The target is a glutathione S-transferase domain protein from Alphaproteobacteria.

Target sequence: MPMTLFYAPRSPFAAKVRVCLAEMAGAKDEVEEVPADPWTDETLRALNPLCKVPTLRLDAAAGGGNLYGSSVIVQYLDARFDGKLVPTEGPTRWDALRREALGDGLAEAVIRRFVEGLDPDNARRDKVIARQEAAITAVLDHLDAEAAWTESALDLGAVAVGTALRYLTGRSPEITWQAERPRLAGWFGRFITRPSVATLGY

Starting nanobody, numbered sequentially along the chain: QVQLQESGGGLVQAGGSLRLSCAASGSNTSLNDMGWYRQAPGKQREFVAISRYGKDYAAGSVKGRFTISRDNAKNTVYLQMNSLEPEDTAVYYCNVENLFYEYWGQGTQVTVSA

Computed backbone of the complex, before any changes:
């Protein structure tokens, strides 16, 4: 029985895992992708006490059980399938992980801005939203200023940034970010043409 | 599962107006984003306007000409399009989103003749 990755189409963290998985030769046949809705699928809590996606259900060969957290899941899959997306040591490891943290943080800010926008309008909500918008702007400026990573081979950090940018662009079309950040936008334009990304669907 | 019913498209002369509507059914859509995108022949689909609960946004290209509004009791979003130009000719799509899923209408054609 293959491993099972539980995901939701609009989850940027699940998208990160799915892109990484698609980049790993031979891994696709070993992992079945199954949609779930963390807000309505109560059975997901039996697999993951946080009731979140992504969640990876392990096979018997791995000793069973479940993994939580997109970074943990990718690192496990990378090690199991020799994916070469997660550097194992040295400065390149910390550069990849640092950039993953920025990508994940960007996605979290976009999510928090969206969720707060669902509440009735009030001053507390506006302050939280403004904080997320400030973080979004600062991360985008930072990533655009760091030109060197856009020329390197794909790694976990780049996938995290790319899937977060995809999420930002789709979730928040009113935020126009690309014209002011040509290096980042150019890289993103190439990233979304990768087969691993182009086939994610909606 | 959300189903979307769009209406209001058609042929109009430049300078004219149209009002699009999109009714969502089959969910608690009062908390979802509702909006409009468009796709002209040979071009990518582009953002037109979106209504979040309590806040509305419109693309710069339609600023001042298009107004989005929403009737939460009917789960319906409207797009009032004024001062239409031939460049506004496109298929207009309704989009509804929650945190994890999005839904698209079939599209309604808007054609603006010179």
């Amino acid at each position: 029985m293959p491993m099972t990755l539980f995901y939701a189409p609009r989850s940027p963290f699940a998208a990160k895992v799915r892109v990484c998985l698609a980049e790993m030769a031979g891994a696709k046949d070993e992992v079945e992708e199954v949609p779930a809705d963390p807000w309505t699928d109560e059975t997901l809590r039996a697999l993951n006490p946080l009731c979140k996606v992504p969640t990876l259900r392990l096979d018997a060969a791995a000793g069973g059980g479940n993994l939580y957290g997109s970074s943990v899941i990718v690192q496990y899959l990378d090690a199991r399938f020799d994916g070469k997306l997660v550097p194992t040591e040295g400065p390149t490891r910390w550069d990849a992980l640092r950039r993953e943290a920025l990508g994940d943080g960007l996605a979290e800010a976009v999510i928090r801005r969206f969720v707060e926008g669902l509440d009735p309008d009030n001053a507390r909500r506006d302050k939280v939203i403004a904080r997320q918008e400030a973080a979004i702007t600062a991360v985008l400026d930072h990533l655009d200023a760091e030109a060197a990573w856009t020329e390197s081979a794909l790694d976990l950090g780049a996938v995290a940034v790319g899937t977060a940018l995809r999420y930002l662009t789709g979730r928040s079309p009113e935020i126009t970010w690309q014209a002011e950040r040509p290096r980042l936008a150019g890289w993103f334009g190439r990233f979304i043409t990768r087969p691993s990304v182009a086939t994610l669907g909606y | 599962q959300v189903q979307l019913q769009e209406s209001g498209g058609g042929l109009v002369q430049a300078g004219g107006s149209l009002r699009l509507s999109c009714a969502a059914s089959g969910s608690n859509t009062s908390l979802n984003d509702m909006g409009w995108y468009r796709q002209a022949p040979g071009k990518q689909r582009e953002f037109v306007a979106i209504s979040r609960y309590g806040k509305d946004y419109a693309a710069g290209s339609v600023k001042g000409r298009f107004t989005i509004s929403r009737d939460n009791a009917k789960n319906t979003v409207y797009l009032q399009m004024n001062s239409l130009e031939p460049e506004d000719t496109a298929v207009y799509y309704c989009n509804v989103e929650n945190l994890f899923y999005e839904y698209w209408g079939q599209g309604t054609q808007v054609t603006v003749s010179a």

All structures and outcomes here are computed predictions, and real binding may differ.

The first variant, D33A+Y101G, trims a CDR1 aspartate that rests on the target's F114 and a CDR3 tyrosine that lies against its P9 and D37. It is less likely to bind than the starting design, by the model. Neither small residue keeps a steady contact, the nanobody shifts, and its E97 loses a salt bridge to target R10. Lost packing is a plausible cause, and the starting design remains the incumbent.

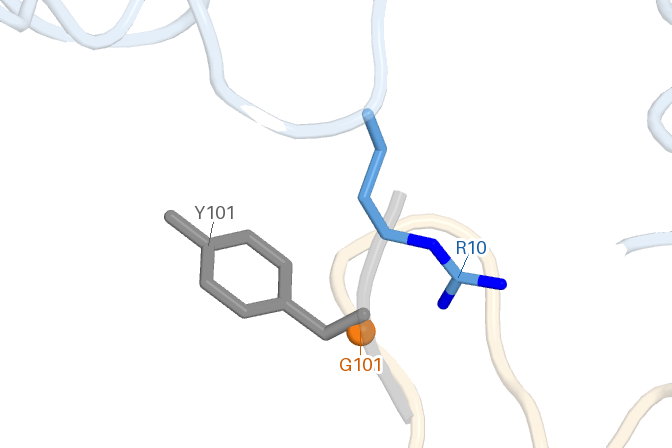
Y101G near target R10, with the old binder laid onto the new pose (old side chain gray, new orange, target blue). These views use one predicted model apiece and draw its polar contacts as dashes; some don't hold up in repeat predictions, and the text doesn't count them.

D33L+Y57R+E102W replaces the residues touching target F114 and E174, together with a glutamate paired with target R10. The combination is predicted to diminish binding greatly. No reliable pose emerges, so the cause is uncertain, although tryptophan cannot supply the glutamate's charge.

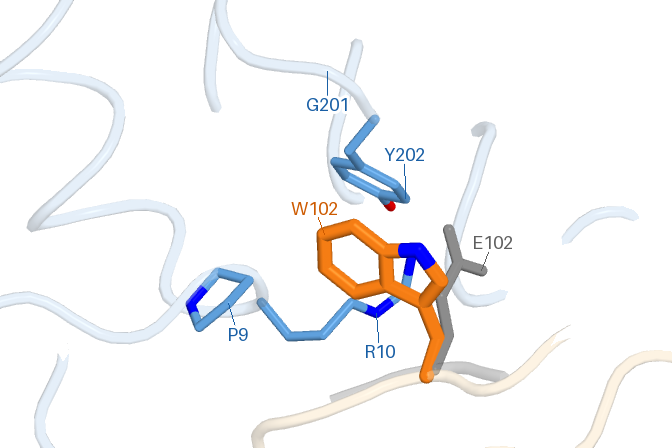
E102W with target P9, R10 and Y202.

In CDR3, E97Y+F100K+Y101M alters a glutamate bridging target R10 and R171, a phenylalanine against target A8, P38 and W39, and the tyrosine beside P9. This is expected to hurt badly. The model cannot place the variant with confidence; removing an acid and adding a base near the target's arginines may be responsible.

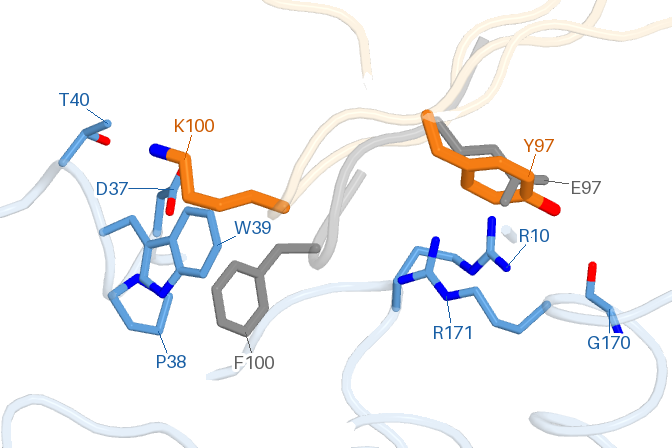
F100K and E97Y laid onto the earlier pose, with target R10, W39 and R171.

D33N+Y57R+F100G changes the side chains that meet target F114, E174 and W39, respectively. Affinity is expected to fall sharply. With no dependable pose, the three replacements cannot be separated, though Y57R has now appeared in two unfavorable combinations.

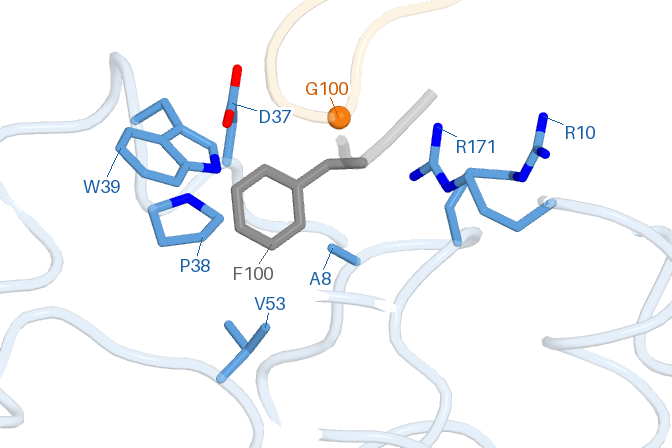
F100G with target A8, P38 and W39.

N32V+D33E pairs a replacement at a CDR1 position lacking steady contacts with a lengthening of the acid on target F114. The pair is predicted to boost binding and becomes the incumbent. E33 still rests on F114, V32 grazes target L118, and the nanobody's L99 gains target I111. A closer fit to this hydrophobic helix surface may explain the gain, though neither replacement is tested alone.

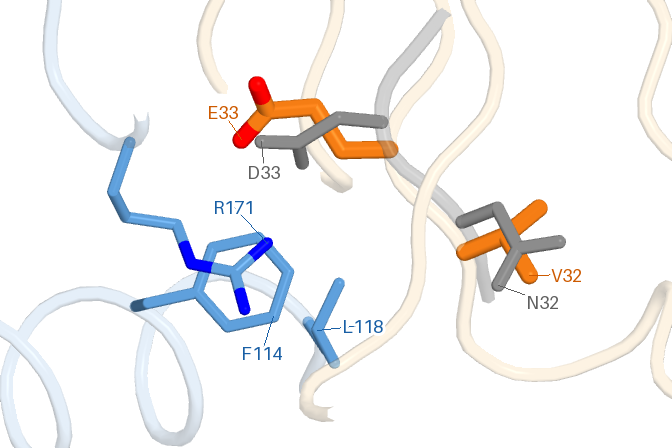
D33E and N32V with target F114, L118 and R171.

In T29L+Y57F+L99I, the threonine has no steady partner, the tyrosine lies on target E174, and the leucine touches target W39, I111, F114 and V115 while its backbone hydrogen-bonds to R171. By the model this variant is more likely to bind, and all three replacements are carried forward. F57 keeps the E174 contact, suggesting that the hydroxyl is dispensable. L29 remains unengaged, I99 retains only F114 and V115, and the nanobody's F100 and Y101 lose some packing, so the contacts do not explain the improvement.

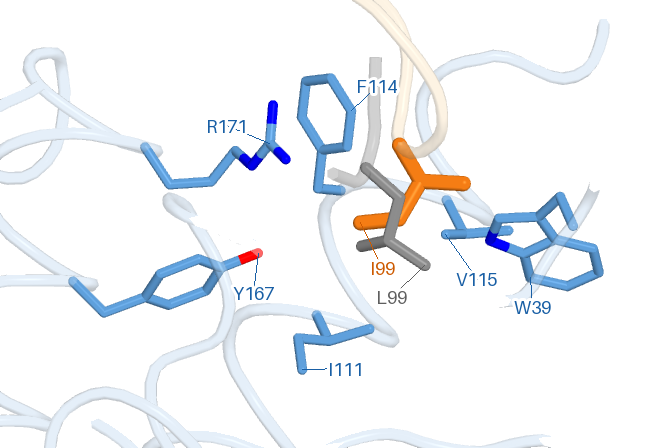
L99I with target W39, I111, F114 and V115.

E97W exchanges the glutamate that pairs with target R10 and R171, and touches F114, for a large aromatic. A steep reduction in affinity is expected. The tryptophan lies against target R10, Y167, G170 and R171, and the nanobody's E33 picks up a salt bridge to R171. These gains apparently cannot substitute for a negative charge between the arginines, which also fits the earlier variant containing E97Y.

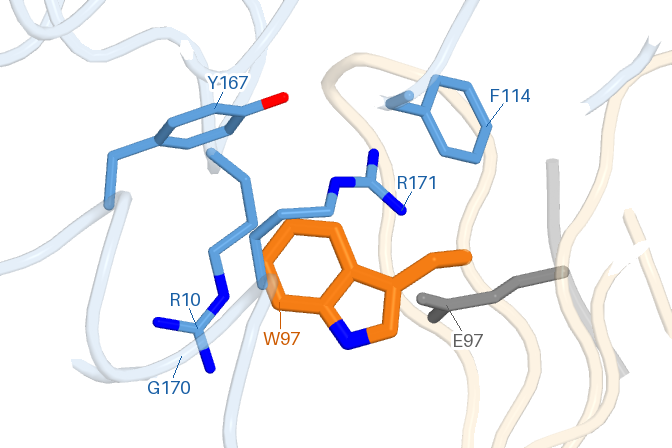
E97W with target R10, Y167 and R171.

The neighboring N98, only lightly in contact with target F114, L118 and R171, is changed in N98K. The lysine is expected to hurt. Its backbone hydrogen-bonds to R171 and other CDR3 residues gain contacts, so the contacts offer no clear explanation. A positive charge close to R171 may be unwelcome.

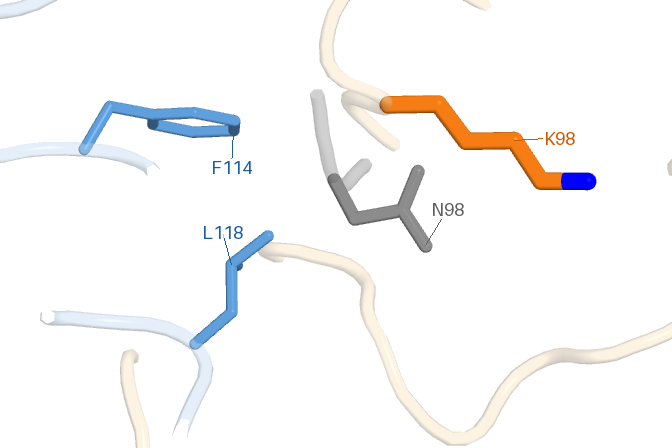
N98K with target F114 and L118.

G54L+F100Y adds a side chain at an unengaged CDR2 glycine and a hydroxyl to the ring on target W39. The variant is far less likely to bind, by the model. L54 reaches target P120, while Y100 meets A8, P38, W39 and V53 and forms a backbone hydrogen bond with R10. However, the pose shifts and the nanobody's I99 leaves target F114 and V115, which may cost more than the new contacts return.

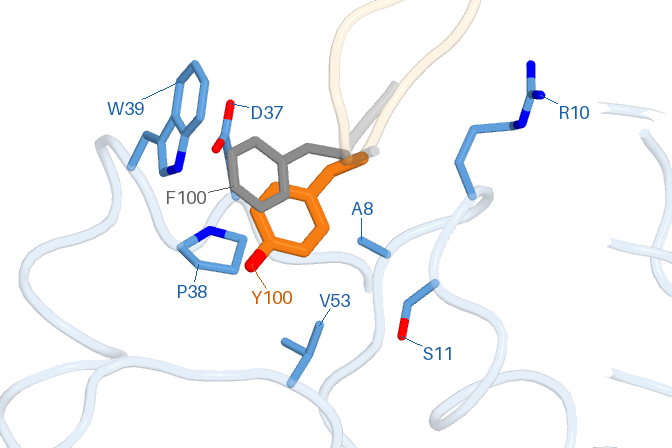
F100Y with target A8, P38, W39 and V53, the old binder laid onto the new pose.

L31Y+R52Y+I99V touches all three loops: L31 rests on target L118, R52 lies against G117 and pairs with E174, and I99 covers F114 and V115. Binding is predicted to diminish severely. No trustworthy pose results, leaving the lost salt bridge and the altered hydrophobic fit as possible causes.

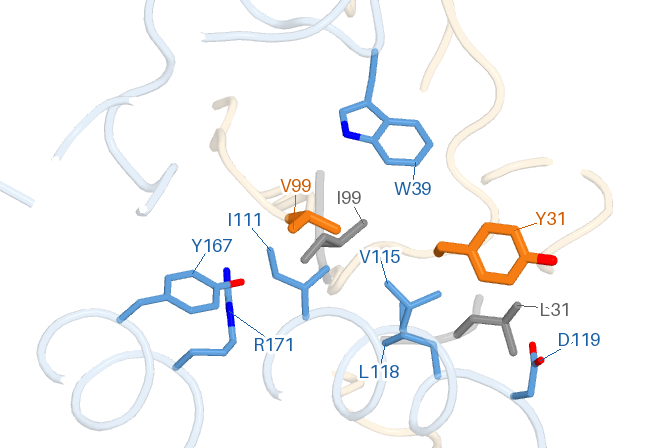
I99V and L31Y with target I111, V115 and L118.

Y53G removes a CDR2 ring that lies on target D119 and P120. This single replacement is expected to enhance affinity, and it joins the incumbent. The glycine backbone hydrogen-bonds to the backbone of target G117 and to R125, while the adjacent R52 gains target L118. Glycine's small size and flexibility probably let the loop settle closer to the end of the target helix.

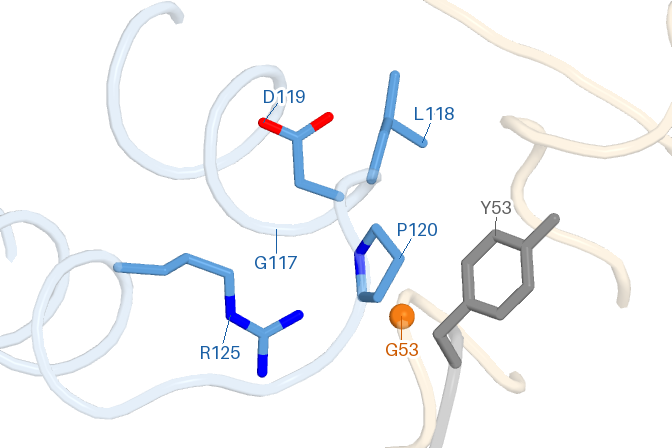
Y53G with target G117, D119, P120 and R125.

The nanobody's R52 now touches target F114, G117 and L118 and pairs with E174, although it lies near the like-charged R113. R52E+N98V reverses its charge and replaces the asparagine whose backbone bonds to target R171. The model makes this variant much less likely to bind and gives it no convincing pose. Repulsion from E174 may outweigh any attraction to R113, but V98 could also contribute.

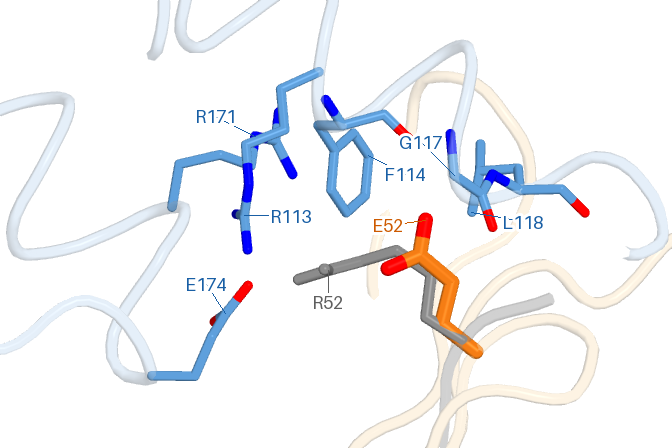
R52E laid onto the earlier pose, with target R113, F114 and E174.

G53Y+E102D puts tyrosine back in place of the glycine bonded to target G117 and R125, and shortens the acid paired with target R10. Together they are expected to hurt considerably. D102 keeps the salt bridge and touches target Y202. Y53 keeps the R125 bond but not the one to G117, and the nanobody's R52 loses F114 and L118. This agrees with the benefit of Y53G, although the aspartate's share is unknown.

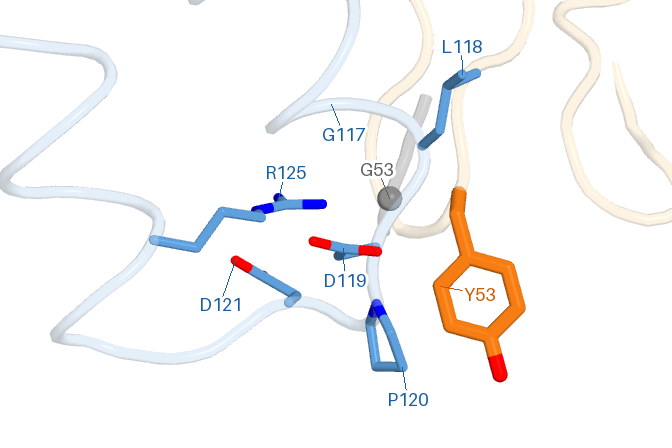
G53Y with target G117, L118, P120 and R125.

E33P+N98F replaces the glutamate on target F114 and the asparagine bonded to target R171. A large drop in affinity is expected. The binding mode is unresolved; proline may distort CDR1, or phenylalanine may crowd CDR3.

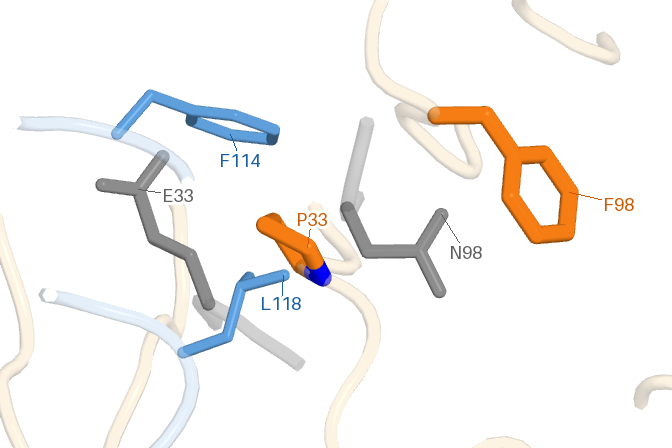
E33P and N98F with target F114 and L118.

F100E puts an acid in place of the ring resting on target W39. Predicted binding is essentially unchanged, and the incumbent keeps its phenylalanine. The glutamate still touches W39, as does the nanobody's I99, although I99 loses F114 and N98 loses its bond to R171. An aromatic side chain therefore seems unnecessary here.

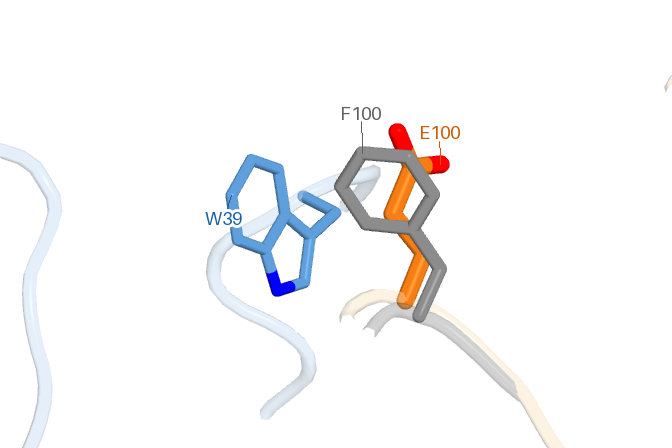
F100E with target W39.

I50Q+R52S changes an isoleucine that brushes target E174 and the arginine that pairs with it. The variant is predicted to diminish binding substantially. Q50 hydrogen-bonds to E174 and S52 to the backbone of target G117, but the salt bridge and the arginine's packing are gone. The framework's F47 also loses E174, and I99 loses F114. Neutral hydrogen bonds appear to be a poor substitute for the long, charged side chain.

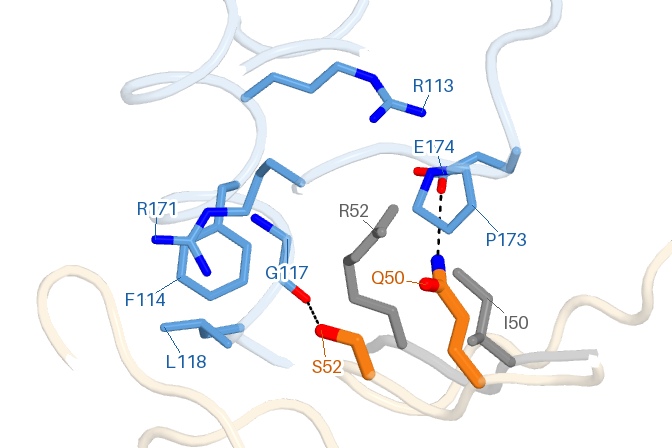
R52S and I50Q with target F114, G117 and E174.

The best design overall carries T29L+N32V+D33E+Y53G+Y57F+L99I. It has a confidently modelled interface and is far more likely to bind than the starting nanobody, by the model.

Its sequence: QVQLQESGGGLVQAGGSLRLSCAASGSNLSLVEMGWYRQAPGKQREFVAISRGGKDFAAGSVKGRFTISRDNAKNTVYLQMNSLEPEDTAVYYCNVENIFYEYWGQGTQVTVSA

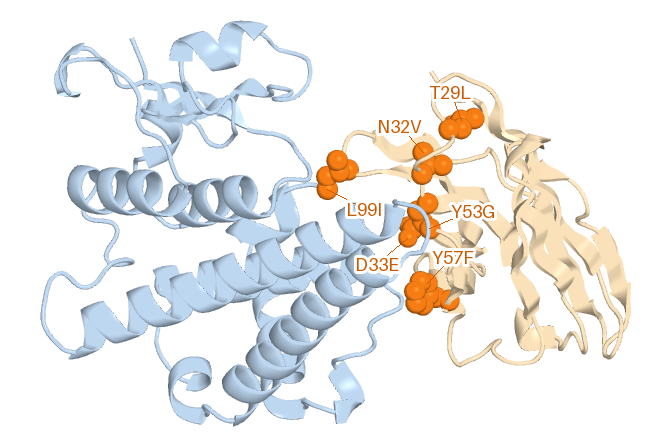
The whole final complex, with the target pale blue, the binder pale orange and side chains that differ from the start as orange spheres.

The predictions favor a binder that meets this target's charges on both sides of a hydrophobic patch. Acids at binder positions 97 and 102 pair with target R10, and E97, the best-supported requirement, also engages R171. Arginine at binder position 52 pairs with target E174, against which the binder's F47 and F57 also rest. Target F114, V115 and L118 are covered by the binder's aliphatic L31 and I99, with help from E33 and R52. Glycine at binder position 53 allows backbone hydrogen bonds to target G117 and R125, whereas position 100 accepts phenylalanine or glutamate against W39.

The model disfavors tryptophan at binder position 97, lysine at 98 and tyrosine at 53. Every variant lacking R52 also fares badly, although each carries other replacements. Extra contacts bring no predicted benefit in these variants when they come at the expense of the salt bridges or the packing on target F114.